Mutants of a nanobody against a family 2 glycosyltransferase

The target is a glycosyltransferase family 2 protein from Corallococcus carmarthensis.

Target sequence: MSNPTPKRPRVSVVIPAFNVERYLGAALASALGQTVEDVEVVVVDDGSTDGTVAVARGQGDARVRVFENERNQGPARTRNVAIEQARGEWIAILDADDWWKQDRLERLLGNRPANDVP

Starting nanobody, numbered sequentially along the chain: QVQLQESGGGLVQAGGSLRLSCKASGIILSSVVTTWYRQAPGKERELVALILPNGRTRTVDSVKGRFTISRDNVQNTVYLEMNNLKPEDTAVYYCNALNMSLKQEYWGQGTQVTVSS

Predicted starting complex, target first:
Amino acid sequence: MSNPTPKRPRVSVVIPAFNVERYLGAALASALGQTVEDVEVVVVDDGSTDGTVAVARGQGDARVRVFENERNQGPARTRNVAIEQARGEWIAILDADDWWKQDRLERLLGNRPANDVP
Amino acid sequence: QVQLQESGGGLVQAGGSLRLSCKASGIILSSVVTTWYRQAPGKERELVALILPNGRTRTVDSVKGRFTISRDNVQNTVYLEMNNLKPEDTAVYYCNALNMSLKQEYWGQGTQVTVSS
């Protein structure tokens, strides 16, 4: 059984994370459960001291990629690191303490000019 | 006053099954994220499975295909169906309810699950 090279995901869901072990599971579940299935989820941990990294790495879903900053660098830098790692045609940012309804990406893609990123 | 009451734990042989229940009062479980966590002796507490307000679920890789989380909105109860149990599943299992909008979190007291070989 061959494993072809993965195609570029349609959307990269970018999640900057810092000390969000309580919230990140729900955020990830909502991103991975979108009606748009051709996604990757890029979590960048900003030096968390709680179980945030364990939650991110324990998902068992090949679409989740986890990166860790050596130390806390702040939310803007962490978001930019996640954008740099993203491979998707589109980038959507999800706060680690939020969650999306299942059709969020479908609606955004259906209404979106190329230069209109939320 | 929010209360989460777990039940259904106990001693079971490897390969066996248990169903844990988390019955809530003072909070509507279909309006929050409900999560089962577990903590084995000498280990940190870990997320096992969760169910979102819209009913979507996730289970962690180590229990995928063996554990199923579900919710009964009439009984205001979340379940964890645990099948093909292994000694490494031995832990105290905790129910957690989290309102993401209000950032309010509630914990149950935990129920012991012990799997013997």
């Amino acid at each position: 059984m061959s494993n072809p090279t993965p195609k570029r995901p349609r959307v990269s869901v970018v999640i900057p994370a810092f000390n969000v072990e309580r919230y990140l599971g729900a955020a990830l579940a909502s991103a991975l459960g979108q009606t748009v299935e051709d996604v990757e989820v890029v979590v960048v941990d900003d030096g968390s001291t709680d179980g945030t990294v364990a939650v991110a790495r324990g998902q068992g879903d090949a679409r989740v990629r986890v990166f860790e900053n050596e130390r806390n660098q702040g939310p803007a830098r962490t978001r930019n690191v996640a954008i740099e790692q993203a491979r998707g045609e589109w980038i959507a940012i999800l706060d680690a303490d939020d969650w999306w309804k299942q059709d969020r990406l479908e609606r955004l893609l259906g209404n979106r000019p190329a230069n209109d990123v939320p | 006053q929010v209360q989460l009451q777990e039940s259904g734990g106990g001693l079971v042989q490897a390969g066996g099954s248990l169903r844990l229940s988390c019955k809530a009062s003072g909070i509507i479980l279909s309006s929050v994220v409900t999560t089962w966590y577990r903590q084995a002796p000498g280990k940190e507490r870990e997320l096992v499975a969760l169910i979102l307000p819209n009913g979507r679920t996730r289970t962690v890789d180590s229990v995928k295909g063996r554990f199923t989380i579900s919710r009964d909105n009439v009984q205001n109860t979340v379940y964890l169906e645990m099948n093909n149990l292994k000694p490494e599943d031995t832990a105290v299992y905790y129910c957690n309810a989290l309102n993401m909008s209000l950032k309010q979190e509630y914990w149950g007291q935990g129920t012991q699950v012990t799997v013997s070989s």

All structures and effects on binding described here come from computational prediction, not laboratory measurement.

The first mutant is P53A, in the nanobody's CDR2, and relative to the starting design it is predicted to make the interaction weaker. The proline ring rests against target W99. Alanine keeps no steady contact, and the neighbouring binder N54 loses W99 too, so the rigid proline probably both supplies surface and shapes the loop. The starting design remains the running best.

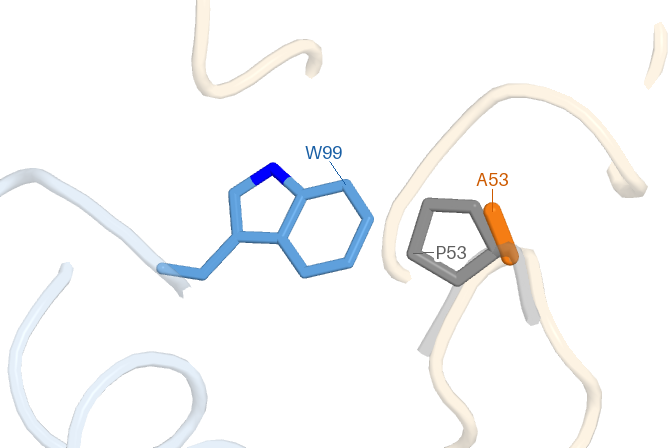
P53A beside target W99, with the old side chain in gray, the new one in orange and the target in blue. The close-ups each come from a single predicted structure, whose polar contacts are dashed; only those that persist from model to model count as bonds in the text.

The variant combining R56S in CDR2 with E105D in CDR3 is predicted to bind better, and becomes the running best. Arginine 56 lay against target G33 and hydrogen-bonded to its backbone, whereas serine only grazes target Q102. Aspartate 105 keeps the salt bridge to target R22 without the longer glutamate's packing. Lost contacts hardly explain a gain, and neither edit can be credited alone.

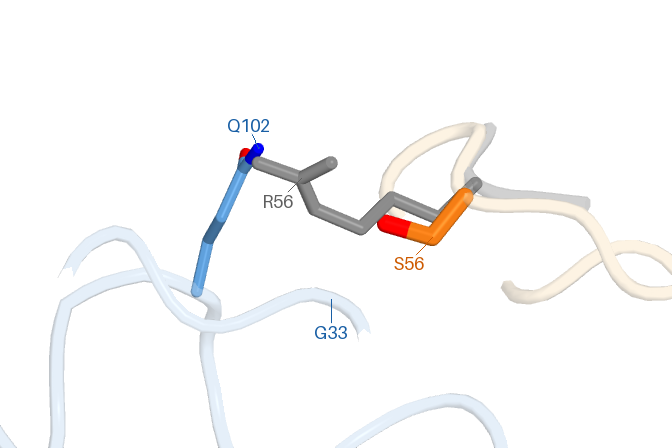
R56S with target G33 and Q102.

Next comes S56V, which I expect from the modelling to strengthen binding. Where serine just reached target Q102, valine settles against it, and its branched, nonpolar side chain plausibly covers that surface better. V56 is carried forward.

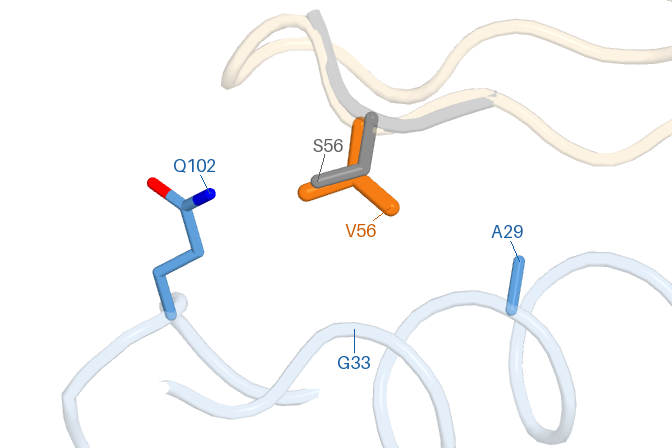
S56V with target A29, G33 and Q102.

In mutant V56R, predicted binding is diminished. The original arginine returns to target G33, backbone hydrogen bond included, and the Q102 contact goes. Perhaps that bond does not repay the cost of ordering and partly desolvating a long, charged side chain. Valine stays.

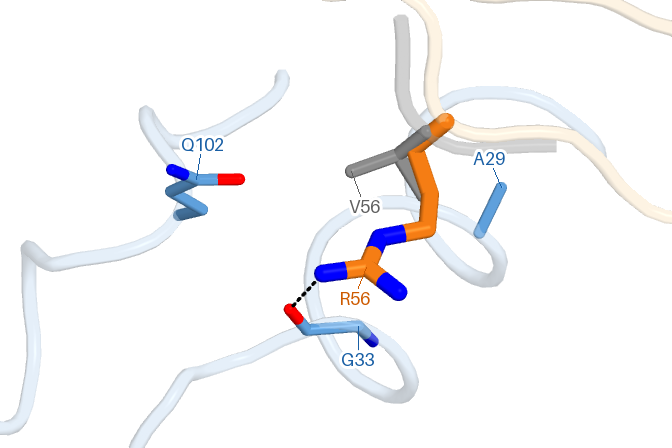
V56R with target A29, G33 and Q102.

Relative to the running best, Q104R in CDR3 makes the modelled interaction neither clearly stronger nor weaker. Glutamine only brushes target R22, and arginine finds no lasting partner, so little seems to be at stake here. The edit is not kept.

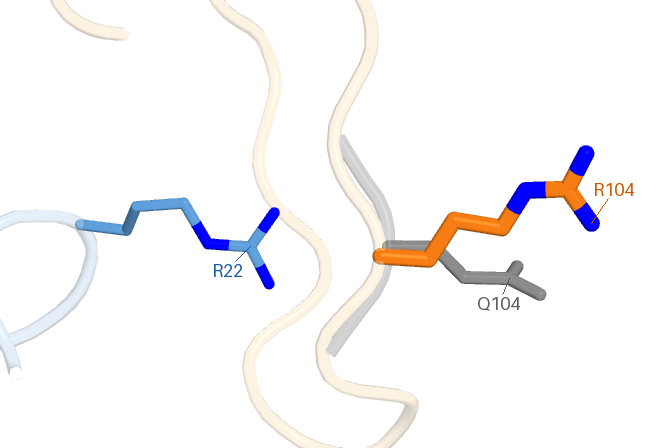
Q104R with target R22.

The L50G variant, in CDR2, is computed to bind far worse than the running best. Leucine covers G25 on a target helix, where the absence of a side chain lets it approach the backbone. The mutant cannot be placed reliably on the target, so I can only infer that glycine leaves a hollow or loosens the binder.

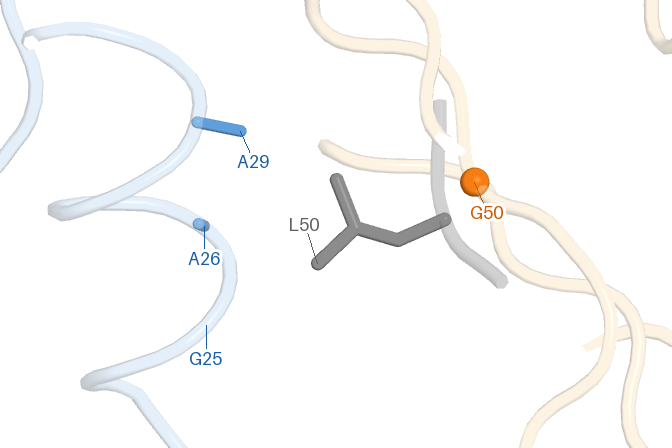
L50G with target G25, A26 and A29.

My reading of the prediction is that M100R, in CDR3, greatly weakens binding. Methionine nestles among target Y23, A26, D97, D98 and W99. Arginine forms a salt bridge with D98 and a hydrogen bond to the W99 backbone, but abandons Y23, A26 and D97. Binder L52 and N54 also come away from target W99, and binder V56 from target Q102. Despite its aspartates, this site appears to prefer a flexible, nonpolar occupant.

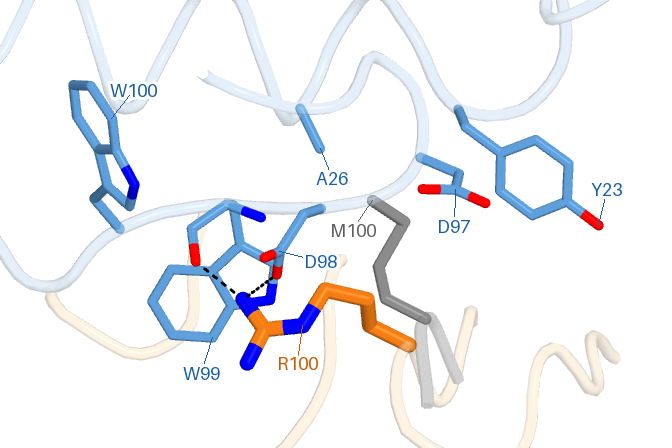
M100R with target Y23, A26, D97, D98, W99 and W100.

With P53F and D105W together, predicted binding is sharply diminished. Phenylalanine still meets target W99, but binder L52 and N54 no longer do. Tryptophan lies against target R22 in place of the salt bridge, and the backbone of binder K103 loses its hydrogen bond to that arginine. Either bulky ring could be responsible, and neither is kept.

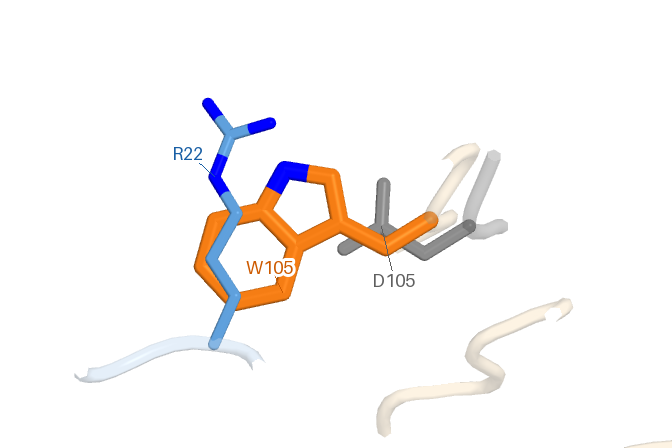
D105W with target R22.

Compared with the running best, L50F makes the predicted interaction much weaker. Leucine sat against target G25, and with phenylalanine there is no trustworthy bound arrangement to inspect. Since glycine also fares badly, I suspect a space of closely defined size, which leucine fills and a rigid ring overfills.

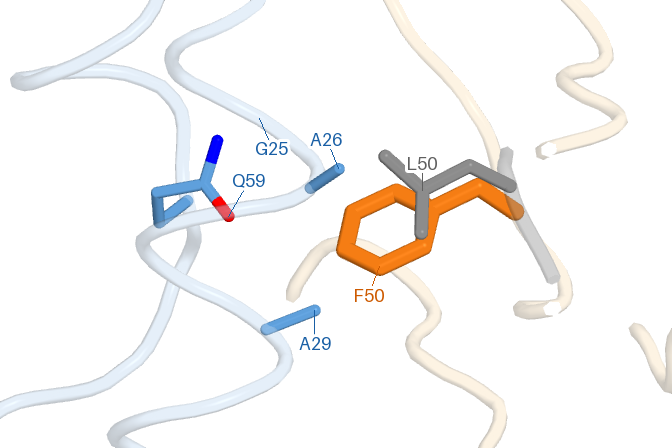
L50F with target G25, A26, A29 and Q59.

The K103L variant, in CDR3, is judged a worse binder in the prediction. Leucine preserves lysine's packing against target Y23 and D97 but cannot form its salt bridge with D97. With the packing retained, the charge looks like the useful difference, and lysine stays.

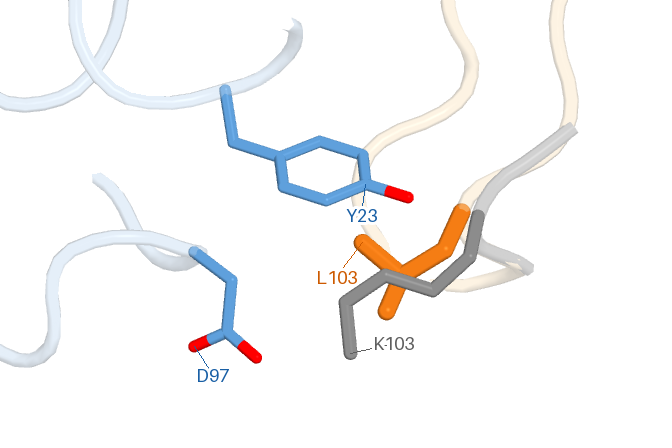
K103L with target Y23 and D97.

For R58S in CDR2 paired with L98Y in CDR3, the expectation is much weaker binding. Serine keeps target A29 and hydrogen-bonds to target Q59, but gives up arginine's contact with target L32 and salt bridge with target D61. Tyrosine, like leucine, leans on target Y23. Elsewhere, binder L50 gains target A26, while binder M100 loses Y23 and binder L52 and N54 lose target W99. Tyrosine may be crowding the methionine, though the two edits cannot be separated.

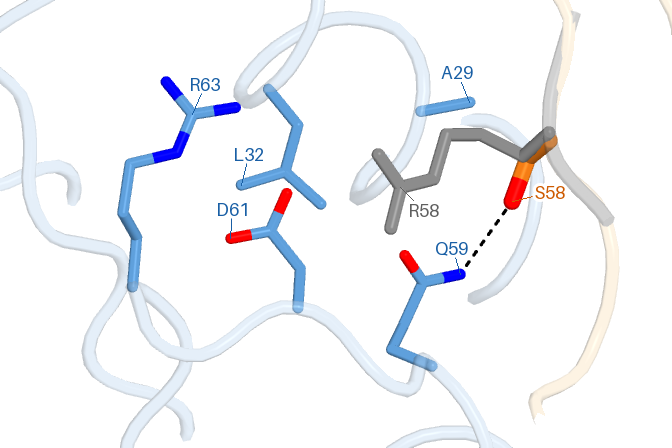
R58S with target A29, L32, Q59, D61 and R63.

In the mutant carrying P53I and R58K, computed binding is greatly diminished. Lysine reproduces arginine's bonds to target D61 and the target Q59 backbone, though it misses target L32. Isoleucine touches target W99, yet binder L52 and N54 again lose it. Every replacement of P53 has come with N54 leaving W99, which makes me suspect the loop's shape without clearing the lysine.

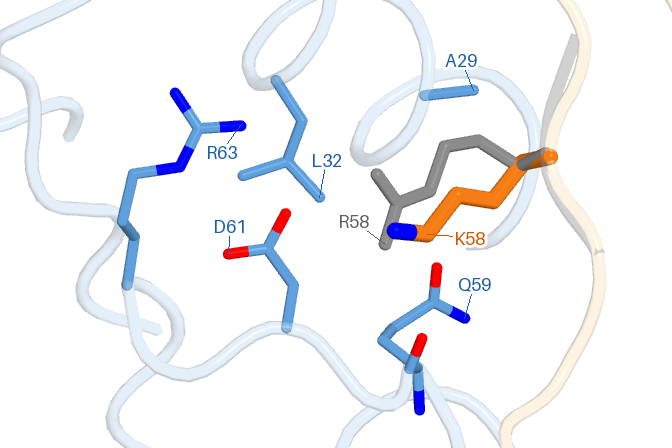
R58K with target A29, L32, Q59, D61 and R63.

Relative to the running best, L98E makes the modelled interaction far weaker. Leucine lies against the aromatic target Y23, while the mutant's placement is too uncertain to read contacts from. A carboxylate would probably be costly to bury there, so L98 is retained.

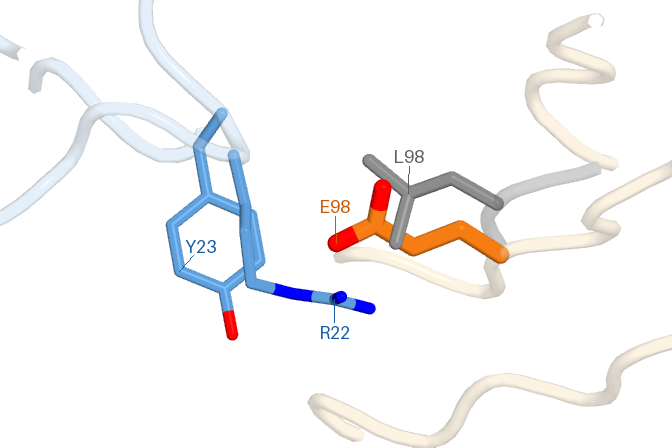
L98E with target R22 and Y23.

The CDR3 variant with N99F and D105E is predicted to bind far worse. Binder position 99 has no stable contact with the target before or after. Glutamate keeps the salt bridge to target R22 and adds packing, binder V56 gains target A29, and binder K103 loses its backbone hydrogen bond to R22. These modest changes do not explain so large a drop, although an altered CDR3 conformation might.

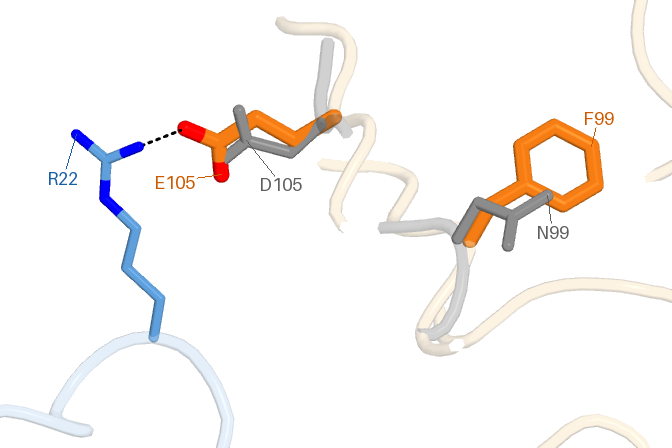
D105E and N99F with target R22.

Going by the prediction, R58L strengthens binding, and it joins the running best. Arginine touched target A29 and L32, bonded to the target Q59 backbone and paired with target D61, but also sat near the positive target R63. Leucine fits against target G25, A29 and Q59, and binder L50 picks up target A26. Relief of repulsion may help, but serine also removed the charge and fared badly, albeit alongside L98Y. I therefore lean towards nonpolar packing along the helix as the explanation.

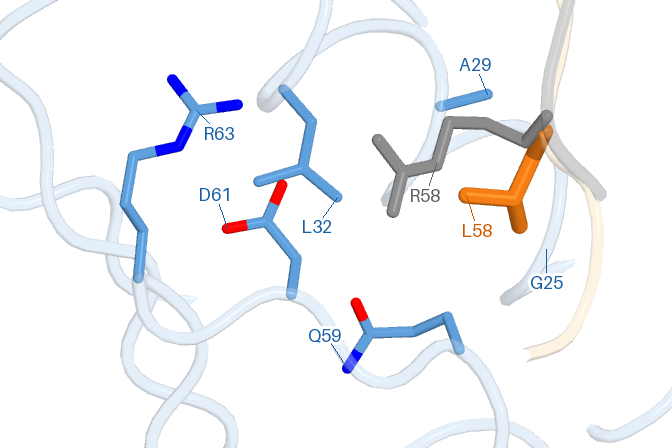
R58L with target G25, A29, L32, Q59, D61 and R63.

In mutant T57M, in CDR2, predicted binding is roughly preserved. Threonine makes only glancing contact with target A29, and the longer methionine makes none that persists. This side chain seems peripheral, and threonine stays.

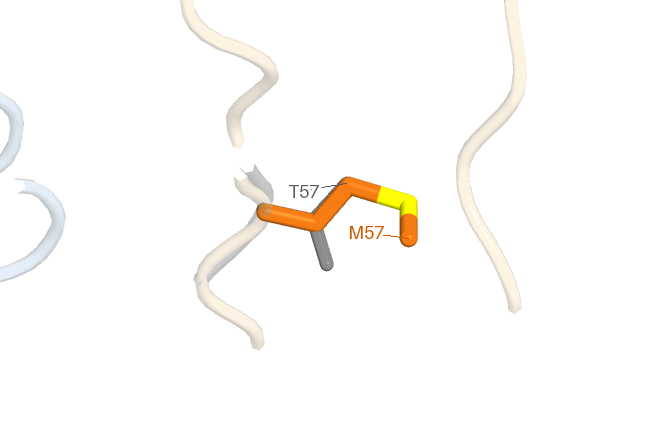
T57M, with no target residue near enough to be drawn.

Against the running best, V33F in CDR1 makes the predicted interaction much weaker. Phenylalanine keeps valine's contact with target A26 and reaches target W99 as well, but binder M100 loses A26. The ring probably intrudes on space the methionine uses, and the edit is dropped.

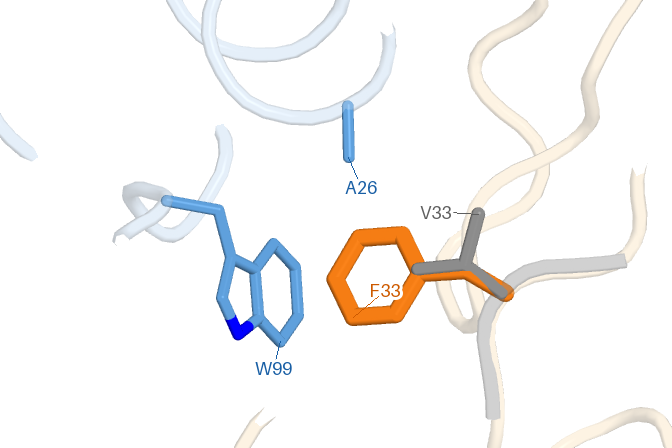
V33F with target A26 and W99.

The best design overall carries R56V, R58L and E105D. It is predicted to bind far better than the starting nanobody, and its interface is modelled with confidence.

Final sequence: QVQLQESGGGLVQAGGSLRLSCKASGIILSSVVTTWYRQAPGKERELVALILPNGVTLTVDSVKGRFTISRDNVQNTVYLEMNNLKPEDTAVYYCNALNMSLKQDYWGQGTQVTVSS

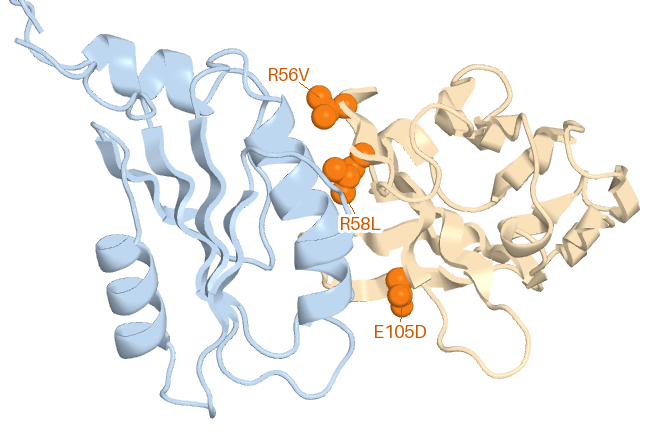
The whole final complex, with the target in pale blue, the binder in pale orange and the side chains that differ from the start as orange spheres.

For this target, the predictions favor medium-sized, nonpolar side chains over the helix bearing G25, A26 and A29 and the nearby Y23 and W99. Binder V33, L50, L52 and L58 cover that helix, while binder L52, P53 and N54 gather around W99. Binder L98 meets Y23, and binder M100 spans both aromatics and A26. Valine is preferred to serine or arginine at binder position 56, although its contact with target Q102 does not persist in the final model.

Around this core, the predictions favor a positive side chain at binder 103 for target D97. The best design also has a short acid at binder 105 for target R22, though that edit is never tested alone. In the binder framework, V60 touches target G58, and D61 and K64 hydrogen-bond to the target backbone at G58 and Q59 respectively.

The predictions argue against aromatic bulk at binder 33 or 50, glycine at 50, glutamate at 98, arginine at 100 and giving up the proline at 53, while the edits tried at 57 and 104 make little difference. Above all, they favor keeping the nonpolar core seated, even when disturbing it would offer a new salt bridge or hydrogen bond.